Q: A methionine sits in a helical stretch of this target, flanked by an arginine and a phenylalanine. The protein is a class I/II-fold pyridoxal phosphate-dependent aminotransferase from Bacteroidota, possibly just one domain of it, and the binder is a 66-residue minibinder.

The target reads: MGDRYESHLRKLRQTLRINSLQYRRAIAEYFPAETRISQPQGGFFLWVELDKRISTVELYKMALKQGISIAPGRMFTLQNQFDNCMRLRYGLPWSDQLEHTLKTLGTLAKSLYTL

The starting binder reads: MVYLYPGFDPNEVLSYLEELQKSSLFRKLKKKDRERIIDFYEKLKKGELSSEEIDNTYWWVFGKLN

Here is the predicted structure of the unmutated complex.
Amino acid sequence: MGDRYESHLRKLRQTLRINSLQYRRAIAEYFPAETRISQPQGGFFLWVELDKRISTVELYKMALKQGISIAPGRMFTLQNQFDNCMRLRYGLPWSDQLEHTLKTLGTLAKSLYTL
Amino acid sequence: MVYLYPGFDPNEVLSYLEELQKSSLFRKLKKKDRERIIDFYEKLKKGELSSEEIDNTYWWVFGKLN
């Protein structure tokens, strides 16, 4: 138990570190310019802030039609805030499908701030 | 379906539902929806819900408010 448990924790921590780097690279490449990313201490998600013109409730609706589910920032507050924010999970193993998913999400986000 | 959101932390959901029940948003909901939210809150406090049940019902709450 100790060695097996500690080995699993080490692998999980490495996976999360690698995934965080790949997410940041993909977001920098595919998402609108000036997208900001933060990682709450001890969290298993990235907090992503898009251009203030972009509604992540609307992004959620569009992404769902493409088979992609995100957590809009409005889910985490009852105040009128975080309209352009979302949580993204990064505990998933990195893959071509995940990169394609982030590219698709970035394309949808870009489409939302054109009038 | 590709899920790019974390599972929801039960303690965060509890805090959200506590604030919701005090809000004008909650008062504007239909009675059946208010009752479902109260039931969700009480079961969550008692630890009676699976992670899937928490996630599904929390998404339903989000849909009612947005």

How do they meet?

A: The structures and effects described here come from a prediction model, not from binding measurements. That methionine is the target's M75, and the binder's F8, Y58, W59 and F62 gather around it. The binder's N-terminal loop runs along target residues G67 to A71 and R87 to R89, while its first helix rests against the target's T77 and L78.

Q: What does F62Y, in the binder's fourth helix, do?

A: It is predicted to be harmful. F62 nestles among the target's V57, Y60, P72, R74 and M75, whereas the tyrosine variant cannot be placed reliably. The added hydroxyl may be unwelcome in this largely nonpolar patch.

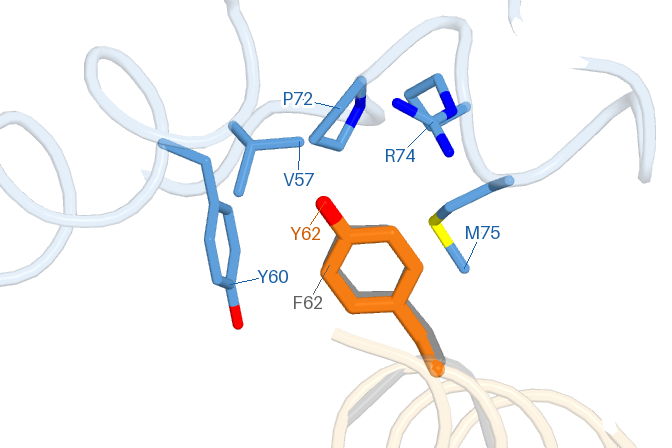
F62Y, overlaid on the earlier design's pose, beside target V57, Y60, P72, R74 and M75, with the old side chain gray, the new one orange and target residues blue. Dashes in these pictures mark polar contacts in a single prediction; the text goes by what most predictions agree on, which may be fewer bonds.

Q: And Y5G, in the N-terminal loop?

A: The design is more likely to bind, by the model, and becomes the current lead. Y5 lies against the target's S69, I70 and A71; the glycine instead hydrogen-bonds through its backbone to S69 and R87. The binder's Y3 gains a backbone hydrogen bond to R89, though L4 loses contact with I68 and T101. Removing the ring plausibly lets the main chain settle closer.

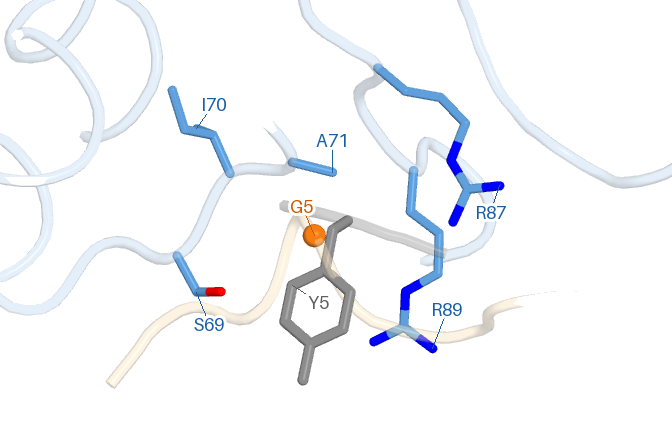
Y5G with target S69, I70, A71, R87 and R89.

Q: How does Y58W, in the fourth helix, fare?

A: The prediction is that it is harmful. Tryptophan still touches the target's M75 but lacks the tyrosine's hydrogen bond to that residue's backbone, and the binder's G5 loses its bond to R87. The larger ring may nudge the binder out of position.

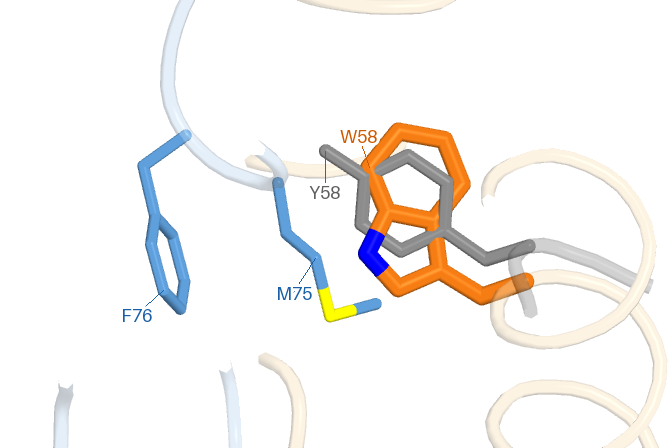
Y58W with target M75 and F76.

Q: What about E19R, in the first helix?

A: By the model, it makes the design far less likely to bind. E19 rests on the target's L78, which arginine only grazes. The binder's E12 gains a salt bridge to R87, but Y3 and G5 lose their backbone hydrogen bonds to R89 and R87. The local change hardly explains so large a drop.

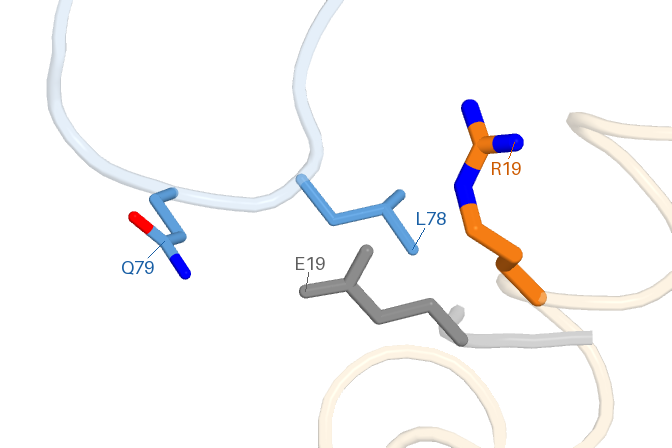
E19R with target L78 and Q79.

Q: Back in the loop, what comes of P6G?

A: It is predicted to be helpful, and joins Y5G in the current lead. Proline only brushes the target's F45, S69, R87 and R89, while glycine makes a backbone hydrogen bond to R87. Glycine's flexibility probably lets the chain turn toward that arginine. The binder's N66 also reaches the target's V57.

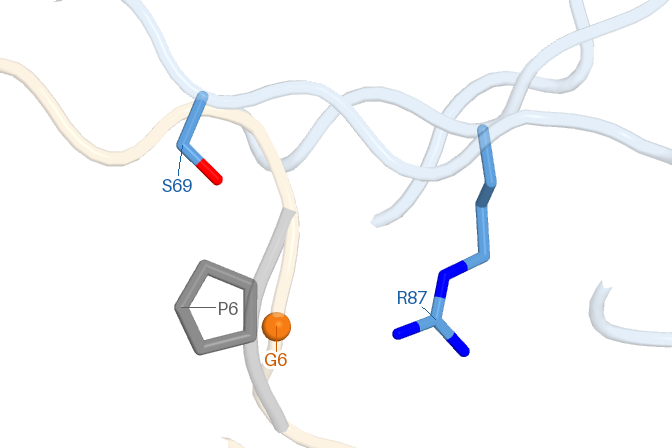
P6G with target S69 and R87.

Q: What does E19R do on this background?

A: Here it is predicted to be harmless, with no gain, so it is not kept. Arginine again makes only faint contact with the target's L78, but the rest of the interface holds. The earlier penalty may therefore depend on the loop's sequence more than on the charge at position 19.

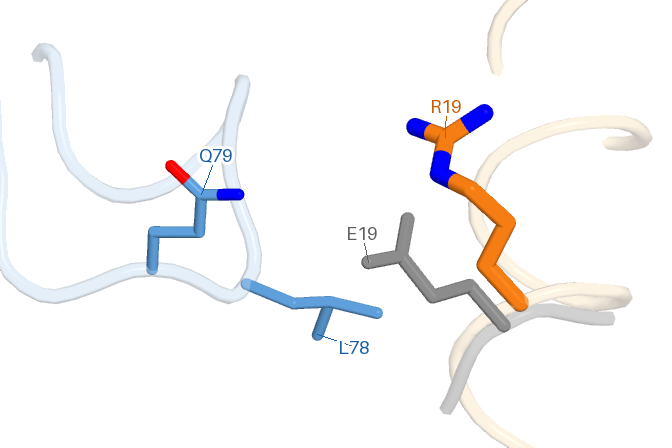
E19R on the P6G background, with target L78 and Q79.

Q: The next step is L65A, at the end of the fourth helix. What happens?

A: Binding becomes less likely, by the model. Leucine just skims the target's L78, alanine has no lasting contact, and the binder's N66 leaves V57. So light a contact explains little; the leucine may help hold the binder's C-terminal end in place.

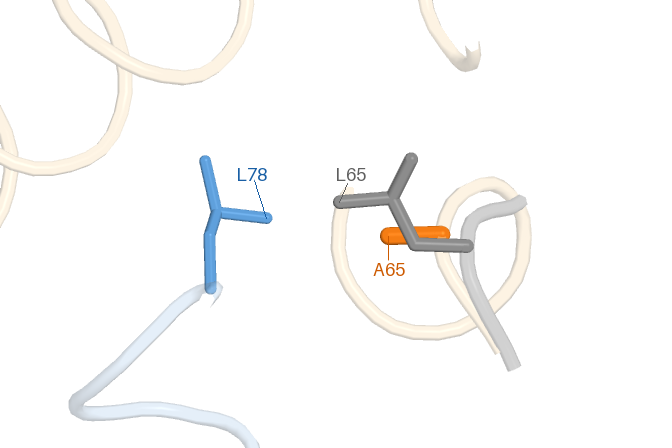
L65A with target L78.

Q: What about V2S, near the N-terminus?

A: The model rates it harmless, and the current lead stands. Serine keeps valine's backbone hydrogen bonds to the target's G67 and S69. It gives up contact with Q97, touches I68 and hydrogen-bonds to T101, apparently an even trade.

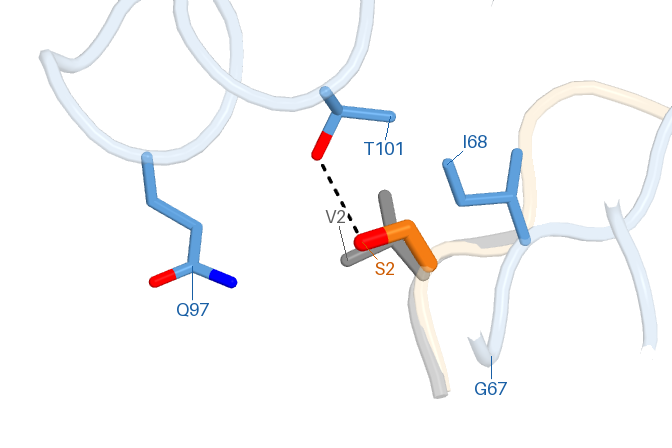
V2S with target G67, I68, Q97 and T101.

Q: And V2Q?

A: The design is about as likely to bind as before, by the model. Glutamine, though longer and polar, keeps the same backbone bonds and lies against the target's Q97 and T101 as valine does.

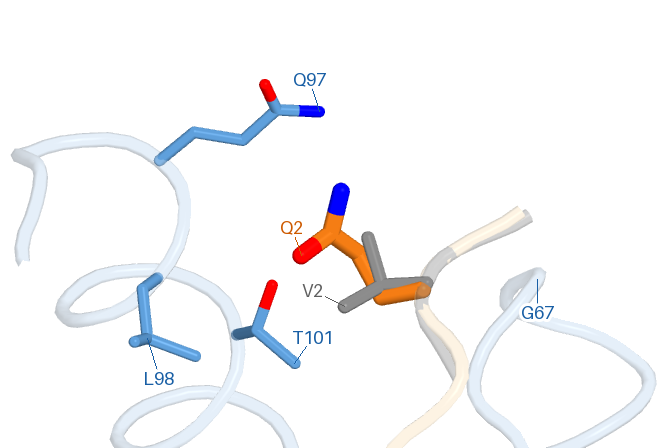
V2Q with target G67, Q97, L98 and T101.

Q: And V2I?

A: This too is predicted to be harmless, and valine stays. Isoleucine reproduces valine's contacts. With small, long, polar and nonpolar side chains all tolerated, position 2 seems to contribute mainly through its backbone.

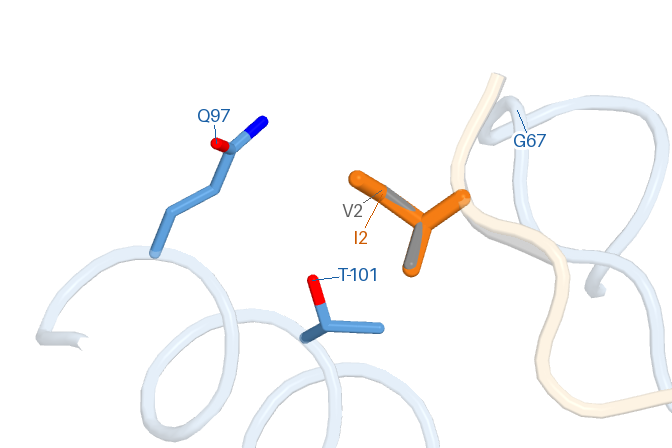
V2I with target G67, Q97 and T101.

Q: How does F62Y do in the current lead?

A: It is predicted to be very harmful. Phenylalanine fits against the target's V57, Y60, P72 and M75; tyrosine loses all of these and touches only R74, and the binder's N66 again leaves V57. The patch seems to have no room or partner for a hydroxyl.

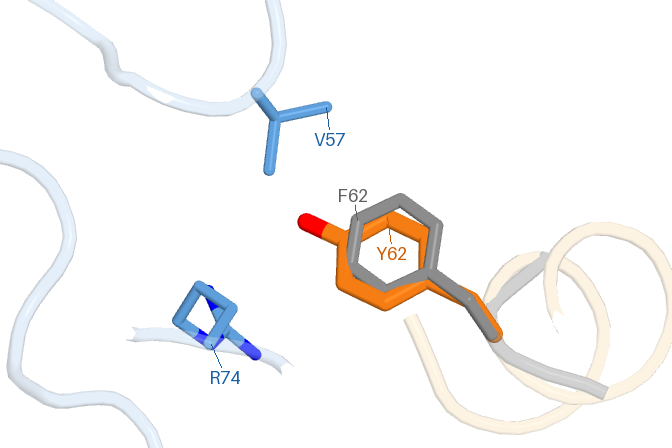
F62Y, with the old binder overlaid on the new pose, beside target V57 and R74.

Q: What does removing a hydroxyl do, with Y3F in the loop?

A: The predicted effect is neutral, so the mutation is not carried forward. Y3 makes a backbone hydrogen bond to the target's R89, whereas phenylalanine only brushes S69, R89 and L92. Neither that bond nor the hydroxyl appears essential.

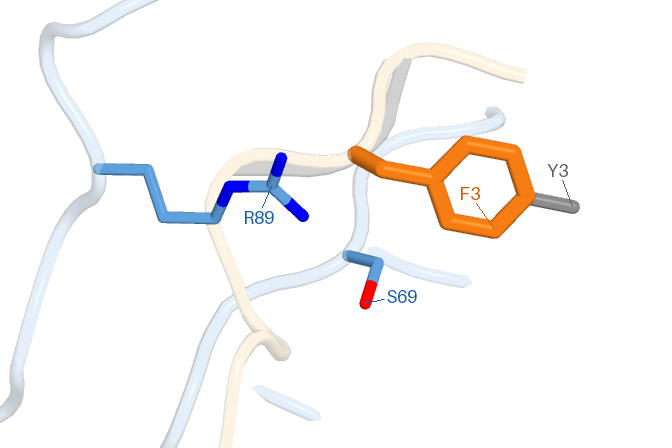
Y3F with target S69 and R89.

Q: Further along the loop, what about G7P?

A: The model finds this design more likely to bind, making it the current lead. G7 scarcely meets the target's F45, R87 and R89. Proline rests against R89 and takes over from G6 in making a backbone hydrogen bond to R87, while the binder's M1 reaches S69 and L4 reaches L98. Proline may stiffen the loop in a useful shape after the flexible glycines.

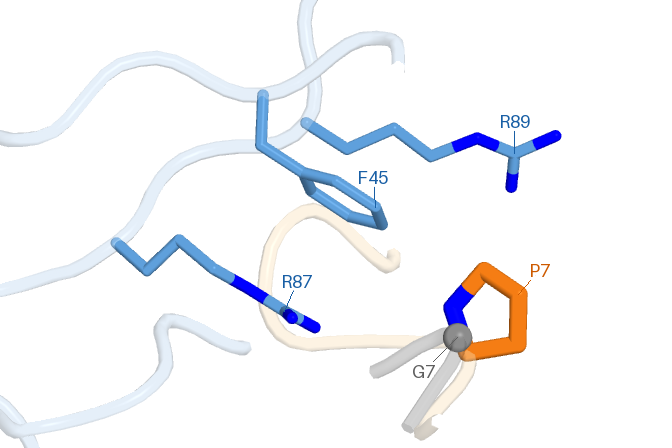
G7P with target F45, R87 and R89.

Q: What is the result of F62N?

A: The design is much less likely to bind, by the model. In place of phenylalanine's fit against the target's V57, Y60, P72 and M75, there is no dependable placement at all. Asparagine is smaller and polar; together with the tyrosine results, this suggests the patch needs a wholly nonpolar group.

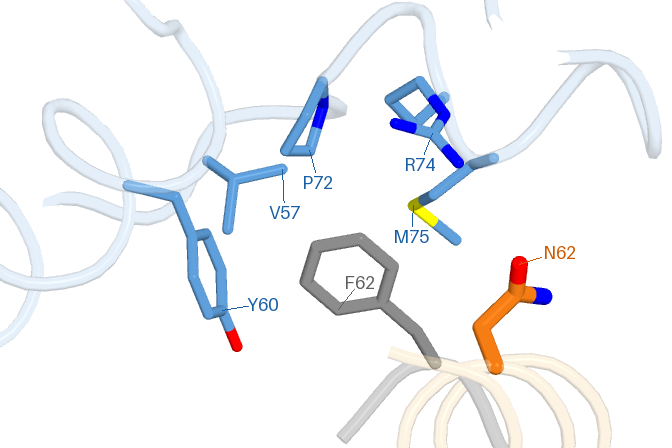
F62N with target V57, Y60, P72, R74 and M75.

Q: And Y58F?

A: It is predicted to be harmless but no improvement, so tyrosine remains. Phenylalanine keeps the contact with the target's M75 while dropping the hydrogen bond to its backbone. That bond thus looks dispensable, and tryptophan's penalty more likely reflects its size or shape.

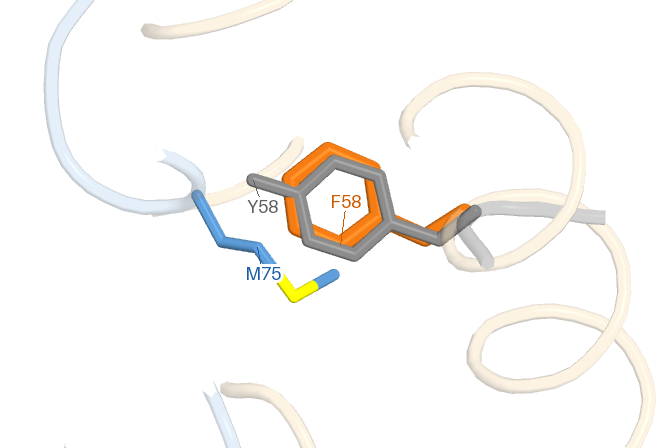
Y58F with target M75.

Q: Next door in the same helix, what does W59Y do?

A: This mutation is predicted to be helpful and enters the current lead. Tryptophan spreads over the target's Y60, I70, A71, P72 and M75. Tyrosine keeps Y60 and M75 and adds hydrogen bonds to S69 and the backbone of I70. Unlike at position 62, a hydroxyl here finds partners, which probably outweighs the lost nonpolar contact.

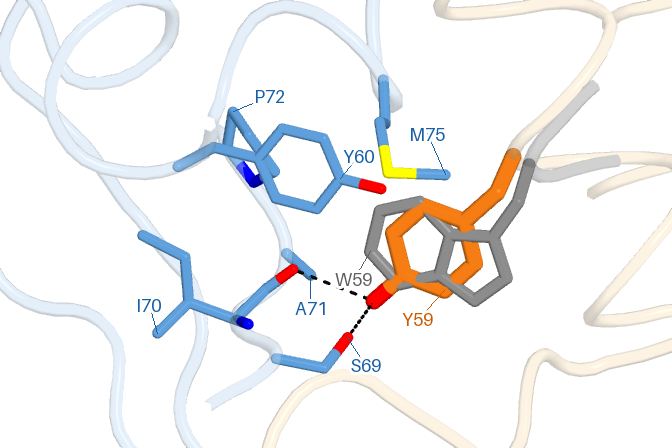
W59Y with target Y60, S69, I70, A71, P72 and M75.

Q: And Y3W, in the loop?

A: By the model, the likelihood of binding is essentially unchanged, and tyrosine is retained. Either ring leans on the target's S69, and a new contact between the binder's P7 and F45 brings no evident benefit. Position 3 seems indifferent among the aromatics tried.

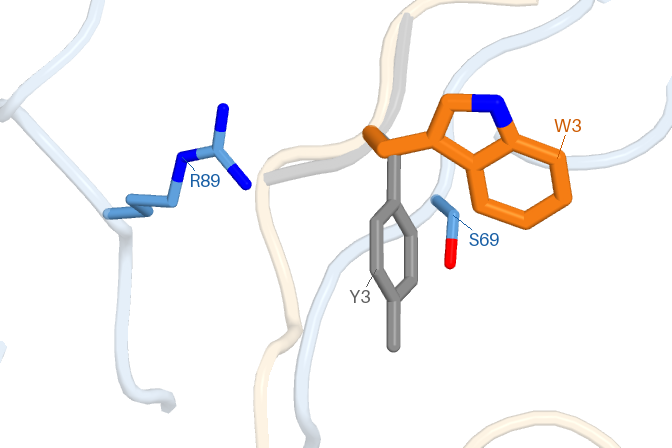
Y3W with target S69 and R89.

Q: Which design is best overall?

A: The one carrying Y5G, P6G, G7P and W59Y. By the model, it is far more likely to bind than the starting design, and its interface is predicted with confidence.

Its sequence is: MVYLGGPFDPNEVLSYLEELQKSSLFRKLKKKDRERIIDFYEKLKKGELSSEEIDNTYYWVFGKLN

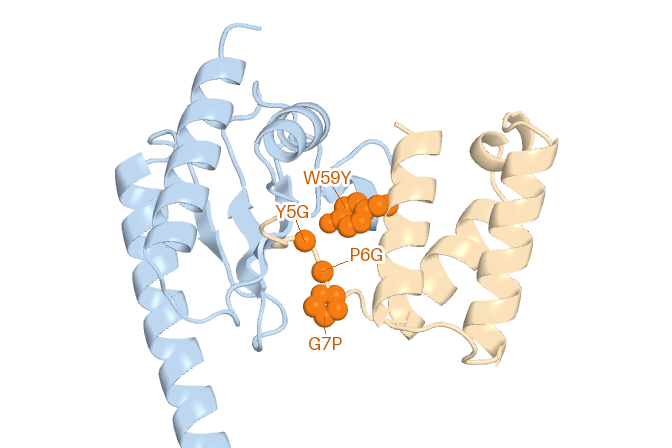
The final complex, with the target pale blue, the binder pale orange and the side chains that differ from the start as orange spheres.

Q: What does this target want from a binder?

A: The predictions favor an extended N-terminal segment whose backbone hydrogen-bonds to the target's G67, S69, R87 and R89. Glycines at binder positions 5 and 6 followed by proline at 7 suit this stretch, while positions 2 and 3 tolerate every substitution tried.

They also favor aromatic rings around the target's M75, each with its own requirement. Binder position 62 wants phenylalanine against V57, Y60 and P72. Position 59 prefers tyrosine, whose hydroxyl can reach S69 and I70, and position 58 accepts tyrosine or phenylalanine. The binder's F8 adds to this cluster, and Y16 and L20 cover the target's L78, though these positions are untested.

The changes the predictions disfavor are a polar group at 62, tryptophan at 58 and trimming L65 to alanine. Arginine at 19 offers no predicted gain and is costly on one background.